User: The target is the ORF6C domain-containing protein, with this sequence: MSNLLVQNQGDVYSFLEHSFKRQQEQGAAMQVMLSQMKKVEANVLETAAKVEVLAKEIRDENRLLPSEIDELFQATVTRSIELTKMTPGVEEAQFTKFVGKYRKMIWRKMNRHFGVSKYIHIKRIDFEKAVEFAKSFDPKEYI

The starting minibinder is: SSEAEEELLLALIIEEFHQELRERLEEIEEEDEDSDESDDDFNEKMFKVMDEIWNDVVKEYFRSRSS

In silico complex, binder last:
């Protein structure tokens, strides 16, 4: 009888001790998890900043080179002169005015075609297509 | 005049137009970076500059031919 009571109390104390130890281990694990979550948050913020810097650098490298801009503008001027010469009823005094009108039309339609709002947003990968667009521009397709 | 002379003259006009345009476009690009200017305002400045330079170059050509 007394040995059973002593053993039964020992089992209760052993259970409580294991319960407290498990509770301490869970608390330590929670602290580790909180520390890891703070590290992850810091890494995410740092990574976001690095991604923004890289995105800016990629955008700057994707801009048309000065020589590509020059060639594109030359193509648009040349084409606008050609179209003006092909336009019936353009008198010599009106020549400059019509060249300007075709030049504006080409640029507005080019920006729309390449999905940009400004010429500086035309990408280098689109350069040859943009030059071809200007050289082959036909105002009859856009009336 | 001849077709070859007209082509040479147009090439000279285009080259001079191009040289002046490059400098003014760089100025417009720098101003756009420093301001909250709309895309429509940027394009209108570009077109205005292109027209001004073209007219100036063409006027210079006519002056050169008449003297």
């Amino acid at each position: 009888m007394s040995n059973l009571l002593v053993q039964n109390q020992g089992d209760v104390y052993s259970f409580l001790e294991h319960s407290f130890k498990r509770q301490q281990e869970q608390g330590a694990a929670m602290q580790v998890m909180l520390s890891q979550m703070k590290k992850v948050e810091a890494n995410v913020l740092e990574t976001a900043a690095k991604v923004e810097v890289l995105a800016k650098e990629i955008r700057d490298e994707n801009r048309l080179l000065p020589s590509e801009i020059d060639e594109l503008f030359q193509a648009t001027v040349t084409r606008s002169i050609e179209l003006t010469k092909m336009t019936p009823g353009v008198e010599e005094a009106q020549f400059t005015k019509f060249v300007g009108k075709y030049r504006k039309m080409i640029w507005r339609k080019m920006n729309r075609h390449f999905g940009v709002s400004k010429y500086i947003h035309i990408k280098r990968i689109d350069f040859e297509k943009a030059v071809e667009f200007a050289k082959s521009f036909d105002p009859k397709e856009y009336i | 005049s001849s077709e070859a002379e007209e082509e040479l003259l147009l090439a000279l006009i285009i080259e001079e137009f191009h040289q002046e345009l490059r400098e003014r476009l760089e100025e417009i690009e720098e101003e756009d970076e420093d301001s909250d200017e709309s895309d429509d305002d940027f394009n209108e400045k570009m077109f205005k500059v292109m027209d001004e330079i073209w007219n100036d170059v063409v006027k210079e050509y006519f002056r050169s031919r008449s003297s």

Advisor: All structures and effects on binding discussed here are computed predictions, not measurements.

User: Is binding tighter or looser after Phe42Ser in the binder?

Advisor: Much looser, the prediction says. Phe42, in the binder's second helix, packs against the target's Lys118, Tyr119 and Ile120. With serine there, no reliable bound structure emerges, probably because a small polar side chain cannot cover that greasy patch. The starting design remains the reference.

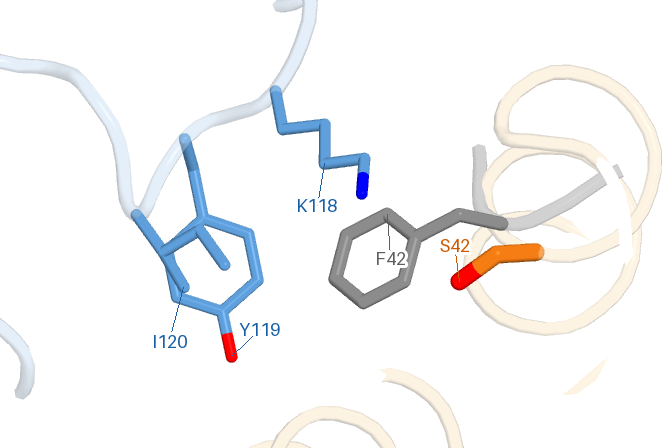
Phe42Ser laid onto the earlier design's pose near target Lys118, Tyr119 and Ile120, with the old side chain gray, the new one orange and target residues blue. In every panel, a dashed line is a polar contact in that particular model; the text goes by what most predictions agree on, which may be fewer bonds.

User: I only have budget for variants that improve binding. Does Phe42Tyr qualify?

Advisor: It doesn't; predicted binding drops sharply. Tyrosine keeps the ring and adds only a hydroxyl, yet the binder's placement becomes uncertain. The site beside target Tyr119 and Ile120 may have no room or hydrogen-bond partner for that group.

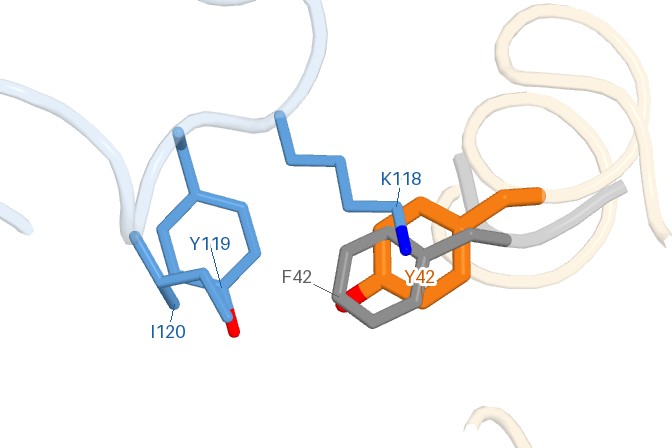
Phe42Tyr beside target Lys118, Tyr119 and Ile120.

User: I need a binder at least as good as the reference. Does Leu10Trp/Phe17Tyr clear that bar?

Advisor: Yes, it is predicted to surpass it, and it becomes the reference. Both positions lie in the binder's first helix. Leu10 only grazes target Ile81 and Lys85, whereas the larger tryptophan rests on Ile81 and Phe95. Tyr17 keeps the old ring's contact with target Val77 and adds packing and a hydrogen bond to Arg103.

Elsewhere, binder Glu44 loses its salt bridge to target Arg108, and binder Met46 leaves target Phe73. Better hydrophobic coverage and the new hydrogen bond plausibly outweigh this, but neither substitution can be credited alone.

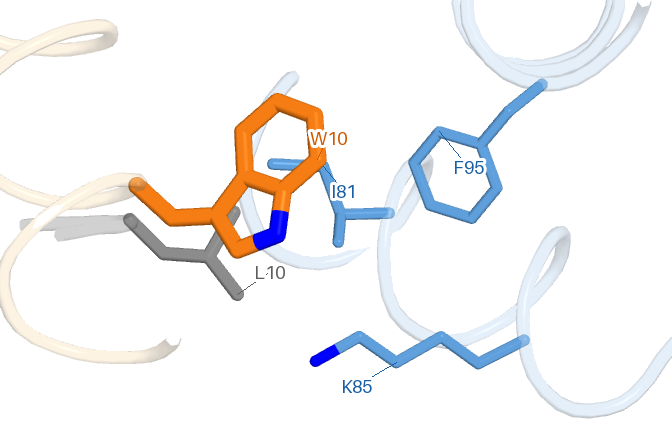
Leu10Trp with target Ile81, Lys85 and Phe95.

User: Following Phe47Leu, how does the binder compare with the reference?

Advisor: It is expected to bind far worse. Phe47, in the second helix, lies against target Lys104, Trp107 and Arg108, and the leucine design has no dependable pose. An aromatic face suits a tryptophan and long, positively charged side chains, so hydrophobicity alone may be insufficient here.

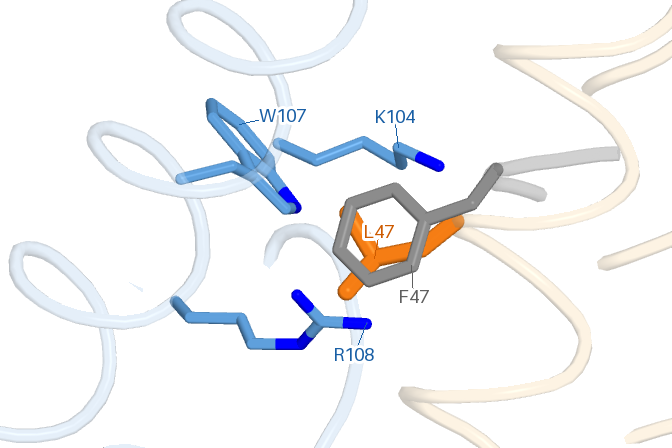
Phe47Leu among target Lys104, Trp107 and Arg108.

User: What's the effect of Asp51Asn?

Advisor: Neutral, as modelled, so the reference stays. Asp51, in the second helix, forms salt bridges with target Arg103 and Lys104. Asparagine gives up the charge but hydrogen-bonds to Arg103, while binder Val58 loses contact with target Thr96. A neutral polar partner seems to suffice.

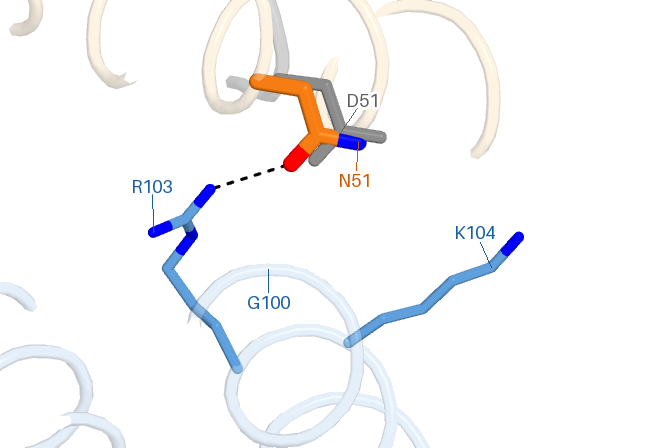
Asp51Asn near target Gly100, Arg103 and Lys104.

User: Does Phe42Ile make binding tighter or looser?

Advisor: Far looser, by prediction. In the reference, Phe42 sits on target Lys118 and Tyr119; with isoleucine, the complex cannot be modelled with confidence. Taken with serine and tyrosine, this suggests the site wants a flat ring with no polar tip.

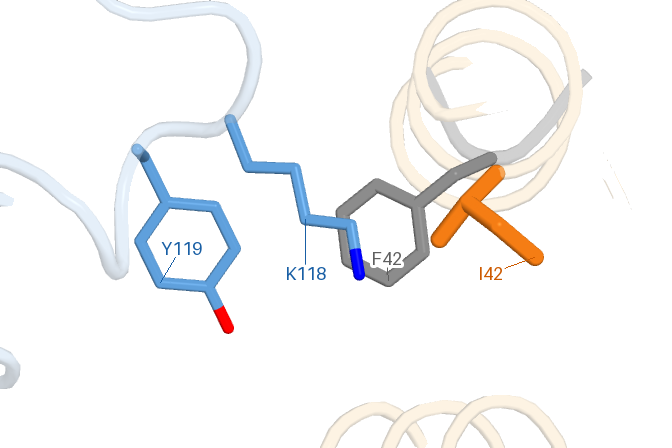
Phe42Ile next to target Lys118 and Tyr119.

User: Would Asp32Trp/Met46Glu earn a place in my budget for improvements?

Advisor: It wouldn't; computed binding falls steeply, and no trustworthy pose remains. Asp32, late in the first helix, loses the charge that pairs with target Lys118. Met46, which packs against target Tyr119 from the second helix, becomes an acid that could be costly to bury. Either substitution, or both, could be responsible.

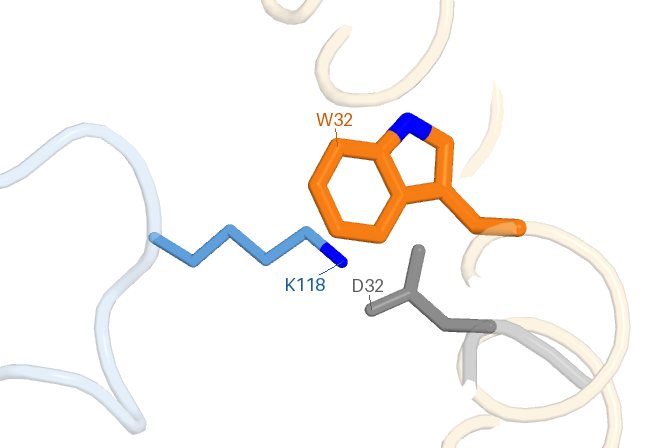
Asp32Trp beside target Lys118.

User: Is Glu33Tyr at least as good as the reference?

Advisor: Yes, it matches it in the predictions, without replacing it. Glu33, at the end of the first helix, only brushes target Arg63 in the reference, and tyrosine finds no lasting partner. Binder Glu44 regains its salt bridge to target Arg108. Position 33 appears too peripheral to matter much.

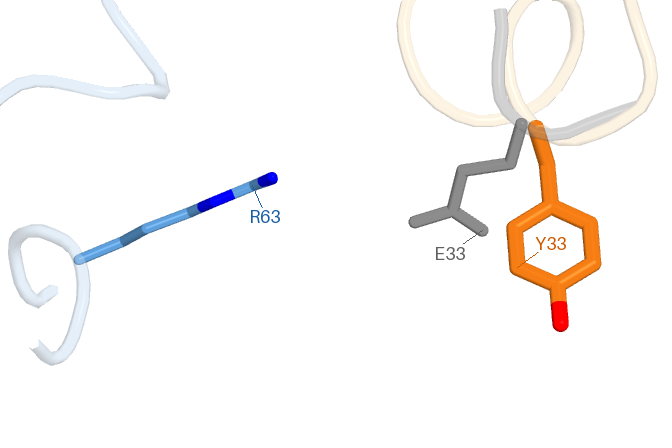
Glu33Tyr near target Arg63.

User: How does the binder compare with the reference after Glu29Asp?

Advisor: Its predicted binding is much worse. From the first helix, Glu29 hydrogen-bonds to target Tyr119 and leans on Ile120. Aspartate has the same charge but is one methylene shorter, and its design yields no convincing complex. Reach probably matters, and aspartate's weaker preference for helices may contribute.

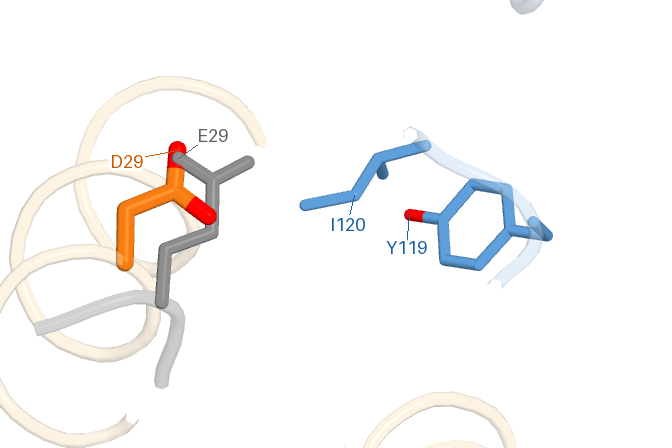
Glu29Asp with target Tyr119 and Ile120.

User: What does Trp54Phe do to binding?

Advisor: Positive, according to the prediction, and this design becomes the reference. Trp54, in the second helix, contacts target Val77, Ile81, Thr96, Val99 and Arg103. Phenylalanine keeps all of these except Arg103. Binder Asn55 gains a hydrogen bond to target Thr96, while binder Asp51 loses its salt bridge to target Lys104. A less bulky hydrophobic side chain may settle more easily into this largely nonpolar patch.

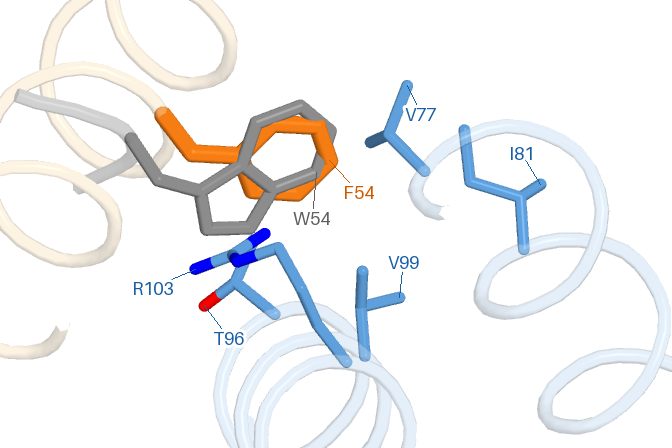
Trp54Phe among target Val77, Ile81, Thr96, Val99 and Arg103.

User: Tighter or looser with Arg22Gln/Phe54His?

Advisor: Considerably looser, as computed. Arg22, in the first helix, forms a salt bridge with target Asp70, whereas glutamine hardly reaches Asp70 or Pro66. His54 contacts target Val77 and Arg103 but gives up Ile81, Thr96 and Val99.

The binder seems to shift: its Val58 and Phe62 pick up target Phe95, while its Ile14, Tyr17 and His18 lose packing contacts. The missing charge pair and a polar ring on a nonpolar patch are both plausible causes, and this design cannot separate them.

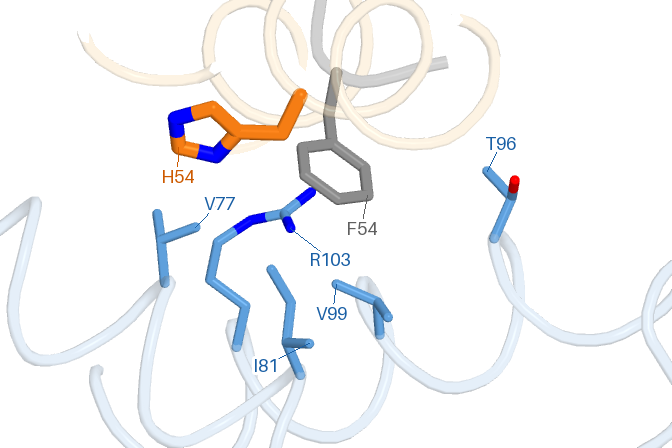
Phe54His with target Val77, Ile81, Thr96, Val99 and Arg103.

User: If I pay only for better binding, does Tyr17Glu/Phe47Gln qualify?

Advisor: It doesn't; expected binding goes down heavily, with no credible pose. Binder Tyr17 rests on target Val77, and Phe47 on target Lys104, Trp107 and Arg108. Both rings become flexible polar side chains. The leucine result makes position 47 a suspect, but the share due to Glu17 is unknown.

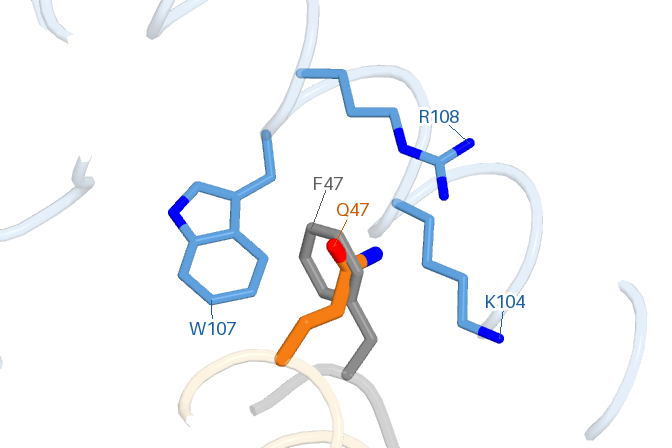
Phe47Gln near target Lys104, Trp107 and Arg108.

User: Does Glu6Trp at least keep up with the reference?

Advisor: Yes, it is predicted to be level, and the reference is unchanged. Glu6, early in the first helix, forms a salt bridge with target Lys85, which tryptophan merely skims. Binder Met50 gains target Trp107, while binder His18 loses target Phe73 and Gln74. This outlying salt bridge looks dispensable.

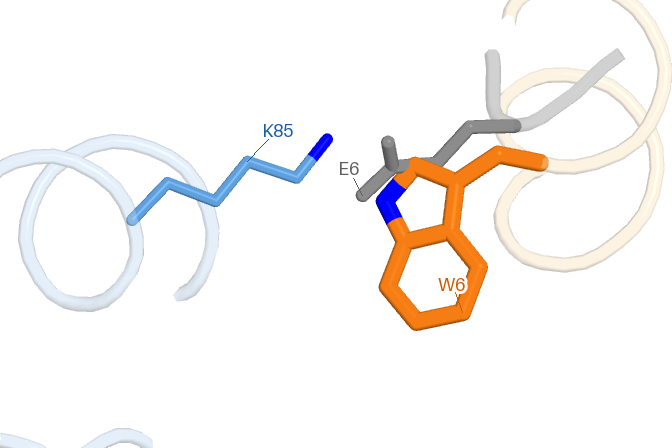
Glu6Trp beside target Lys85.

User: Where does Phe54Met leave the binder relative to the reference?

Advisor: It binds comparably in the model, so Phe54 stays. Of the ring's target partners, Val77, Ile81, Thr96 and Val99, methionine retains only Thr96. Binder Ile14 and His18 also lose contacts. These losses don't explain the even result, but a ring is evidently optional here.

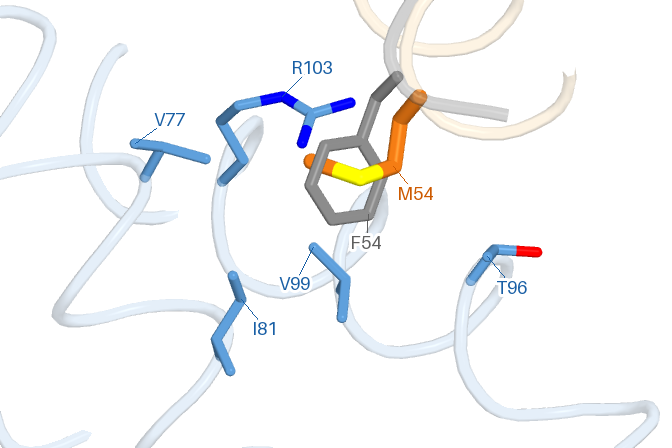
Phe54Met among target Val77, Ile81, Thr96, Val99 and Arg103.

User: A verdict on the effect of Asp39Arg?

Advisor: Neutral, computationally, and it is not carried forward. Asp39, early in the second helix, hydrogen-bonds to target Ser117, packs on Ser117 and Lys118, and forms a salt bridge with Lys118. Arginine preserves everything but the salt bridge. Charge reversal may be tolerated because binder Asp32 can still pair with that lysine.

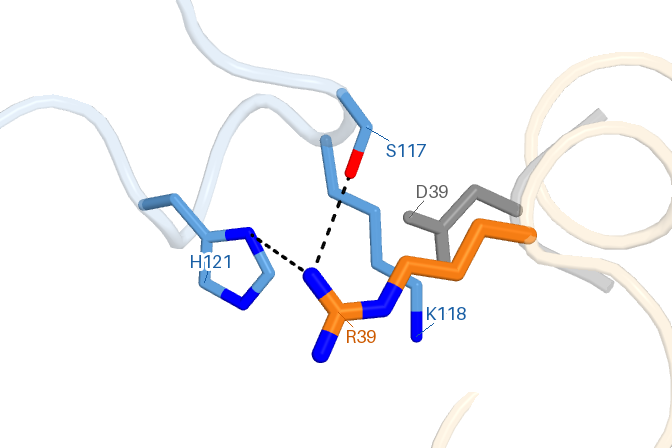
Asp39Arg near target Ser117, Lys118 and His121.

User: Is binding tighter or looser after Leu25Ala?

Advisor: Tighter, the prediction says, making this the new reference. Leu25, in the first helix, packs against target Phe73, and alanine still does. Binder Met50 gains contact with target Trp107 and a backbone hydrogen bond involving Arg103, while binder His18 loses its hold on target Phe73 and Gln74. Trimming the side chain may let the helices seat better, and alanine favors helical structure.

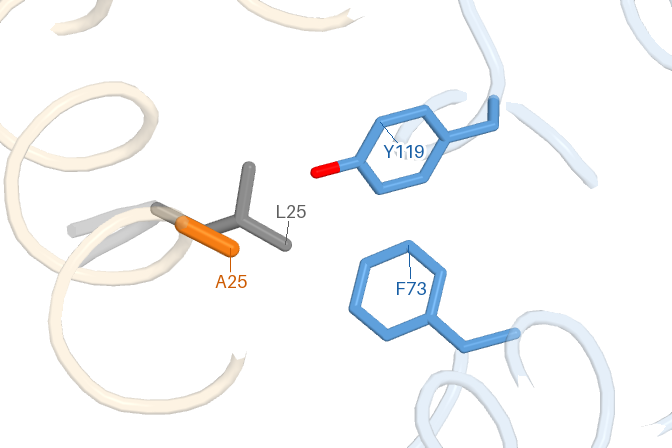
Leu25Ala with target Phe73 and Tyr119.

User: On a budget reserved for improvements, does His18Val qualify?

Advisor: It qualifies; predicted binding goes up, and the substitution is kept. In the reference, His18 of the first helix touches and hydrogen-bonds to target Asp70. Valine gives up that bond but packs against Asp70, Phe73 and Gln74. Histidine's contacts vary between designs, so a compact nonpolar side chain may fit this stretch of target helix more consistently.

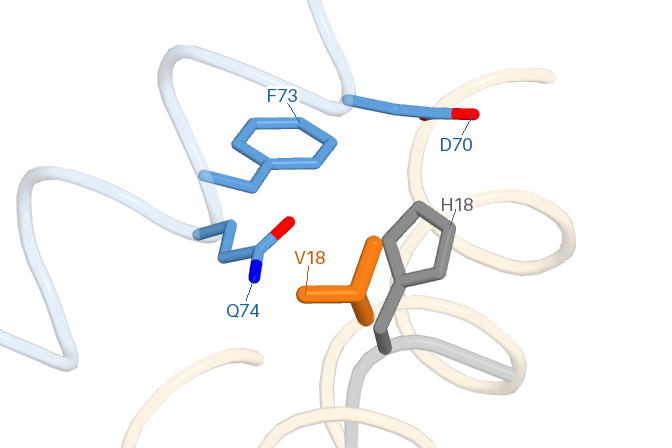
His18Val against target Asp70, Phe73 and Gln74.

User: Which design is best overall, and what does this target want from a binder?

Advisor: The best carries Leu10Trp/Phe17Tyr/His18Val/Leu25Ala/Trp54Phe. It is predicted to bind far better than the starting design, with a confidently modelled interface. Its sequence is: SSEAEEELLWALIIEEYVQELRERAEEIEEEDEDSDESDDDFNEKMFKVMDEIFNDVVKEYFRSRSS

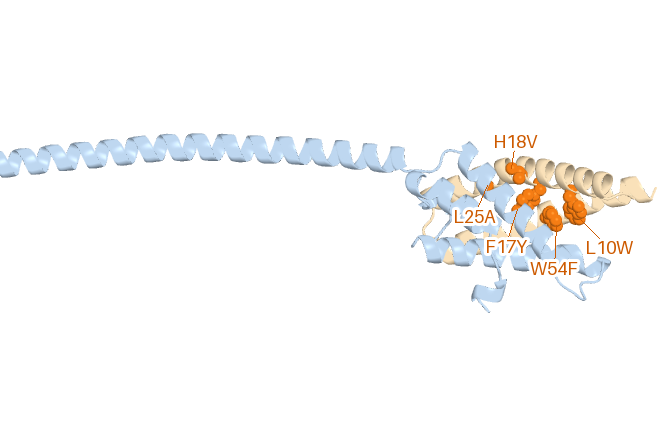
The final complex, with the target pale blue, the binder pale orange and side chains that differ from the start as orange spheres.

The predictions favor nonpolar coverage of the target helix bearing Phe73, Val77 and Ile81. That means compact Val18 and Ala25 on the binder near Phe73, and phenylalanine or methionine at binder position 54 in preference to tryptophan. Trp10 and Tyr17 are favored as a pair, although the tyrosine's hydrogen bond to target Arg103 does not persist in the final model.

The clearest requirements are binder Phe42 against target Lys118, Tyr119 and Ile120, binder Phe47 against target Lys104, Trp107 and Arg108, and the full length of binder Glu29 reaching target Tyr119. Even conservative substitutions there are predicted to be very costly.

The predictions also argue against Asp32Trp/Met46Glu, Arg22Gln/Phe54His and Tyr17Glu/Phe47Gln. Each makes a hydrophobic contact more polar, though the blame within each pair is unresolved. The binder's acidic residues at 6, 33, 39 and 51 each tolerate the substitution tried, so the predictions favor protecting well-fitted packing and Glu29 over preserving every salt bridge.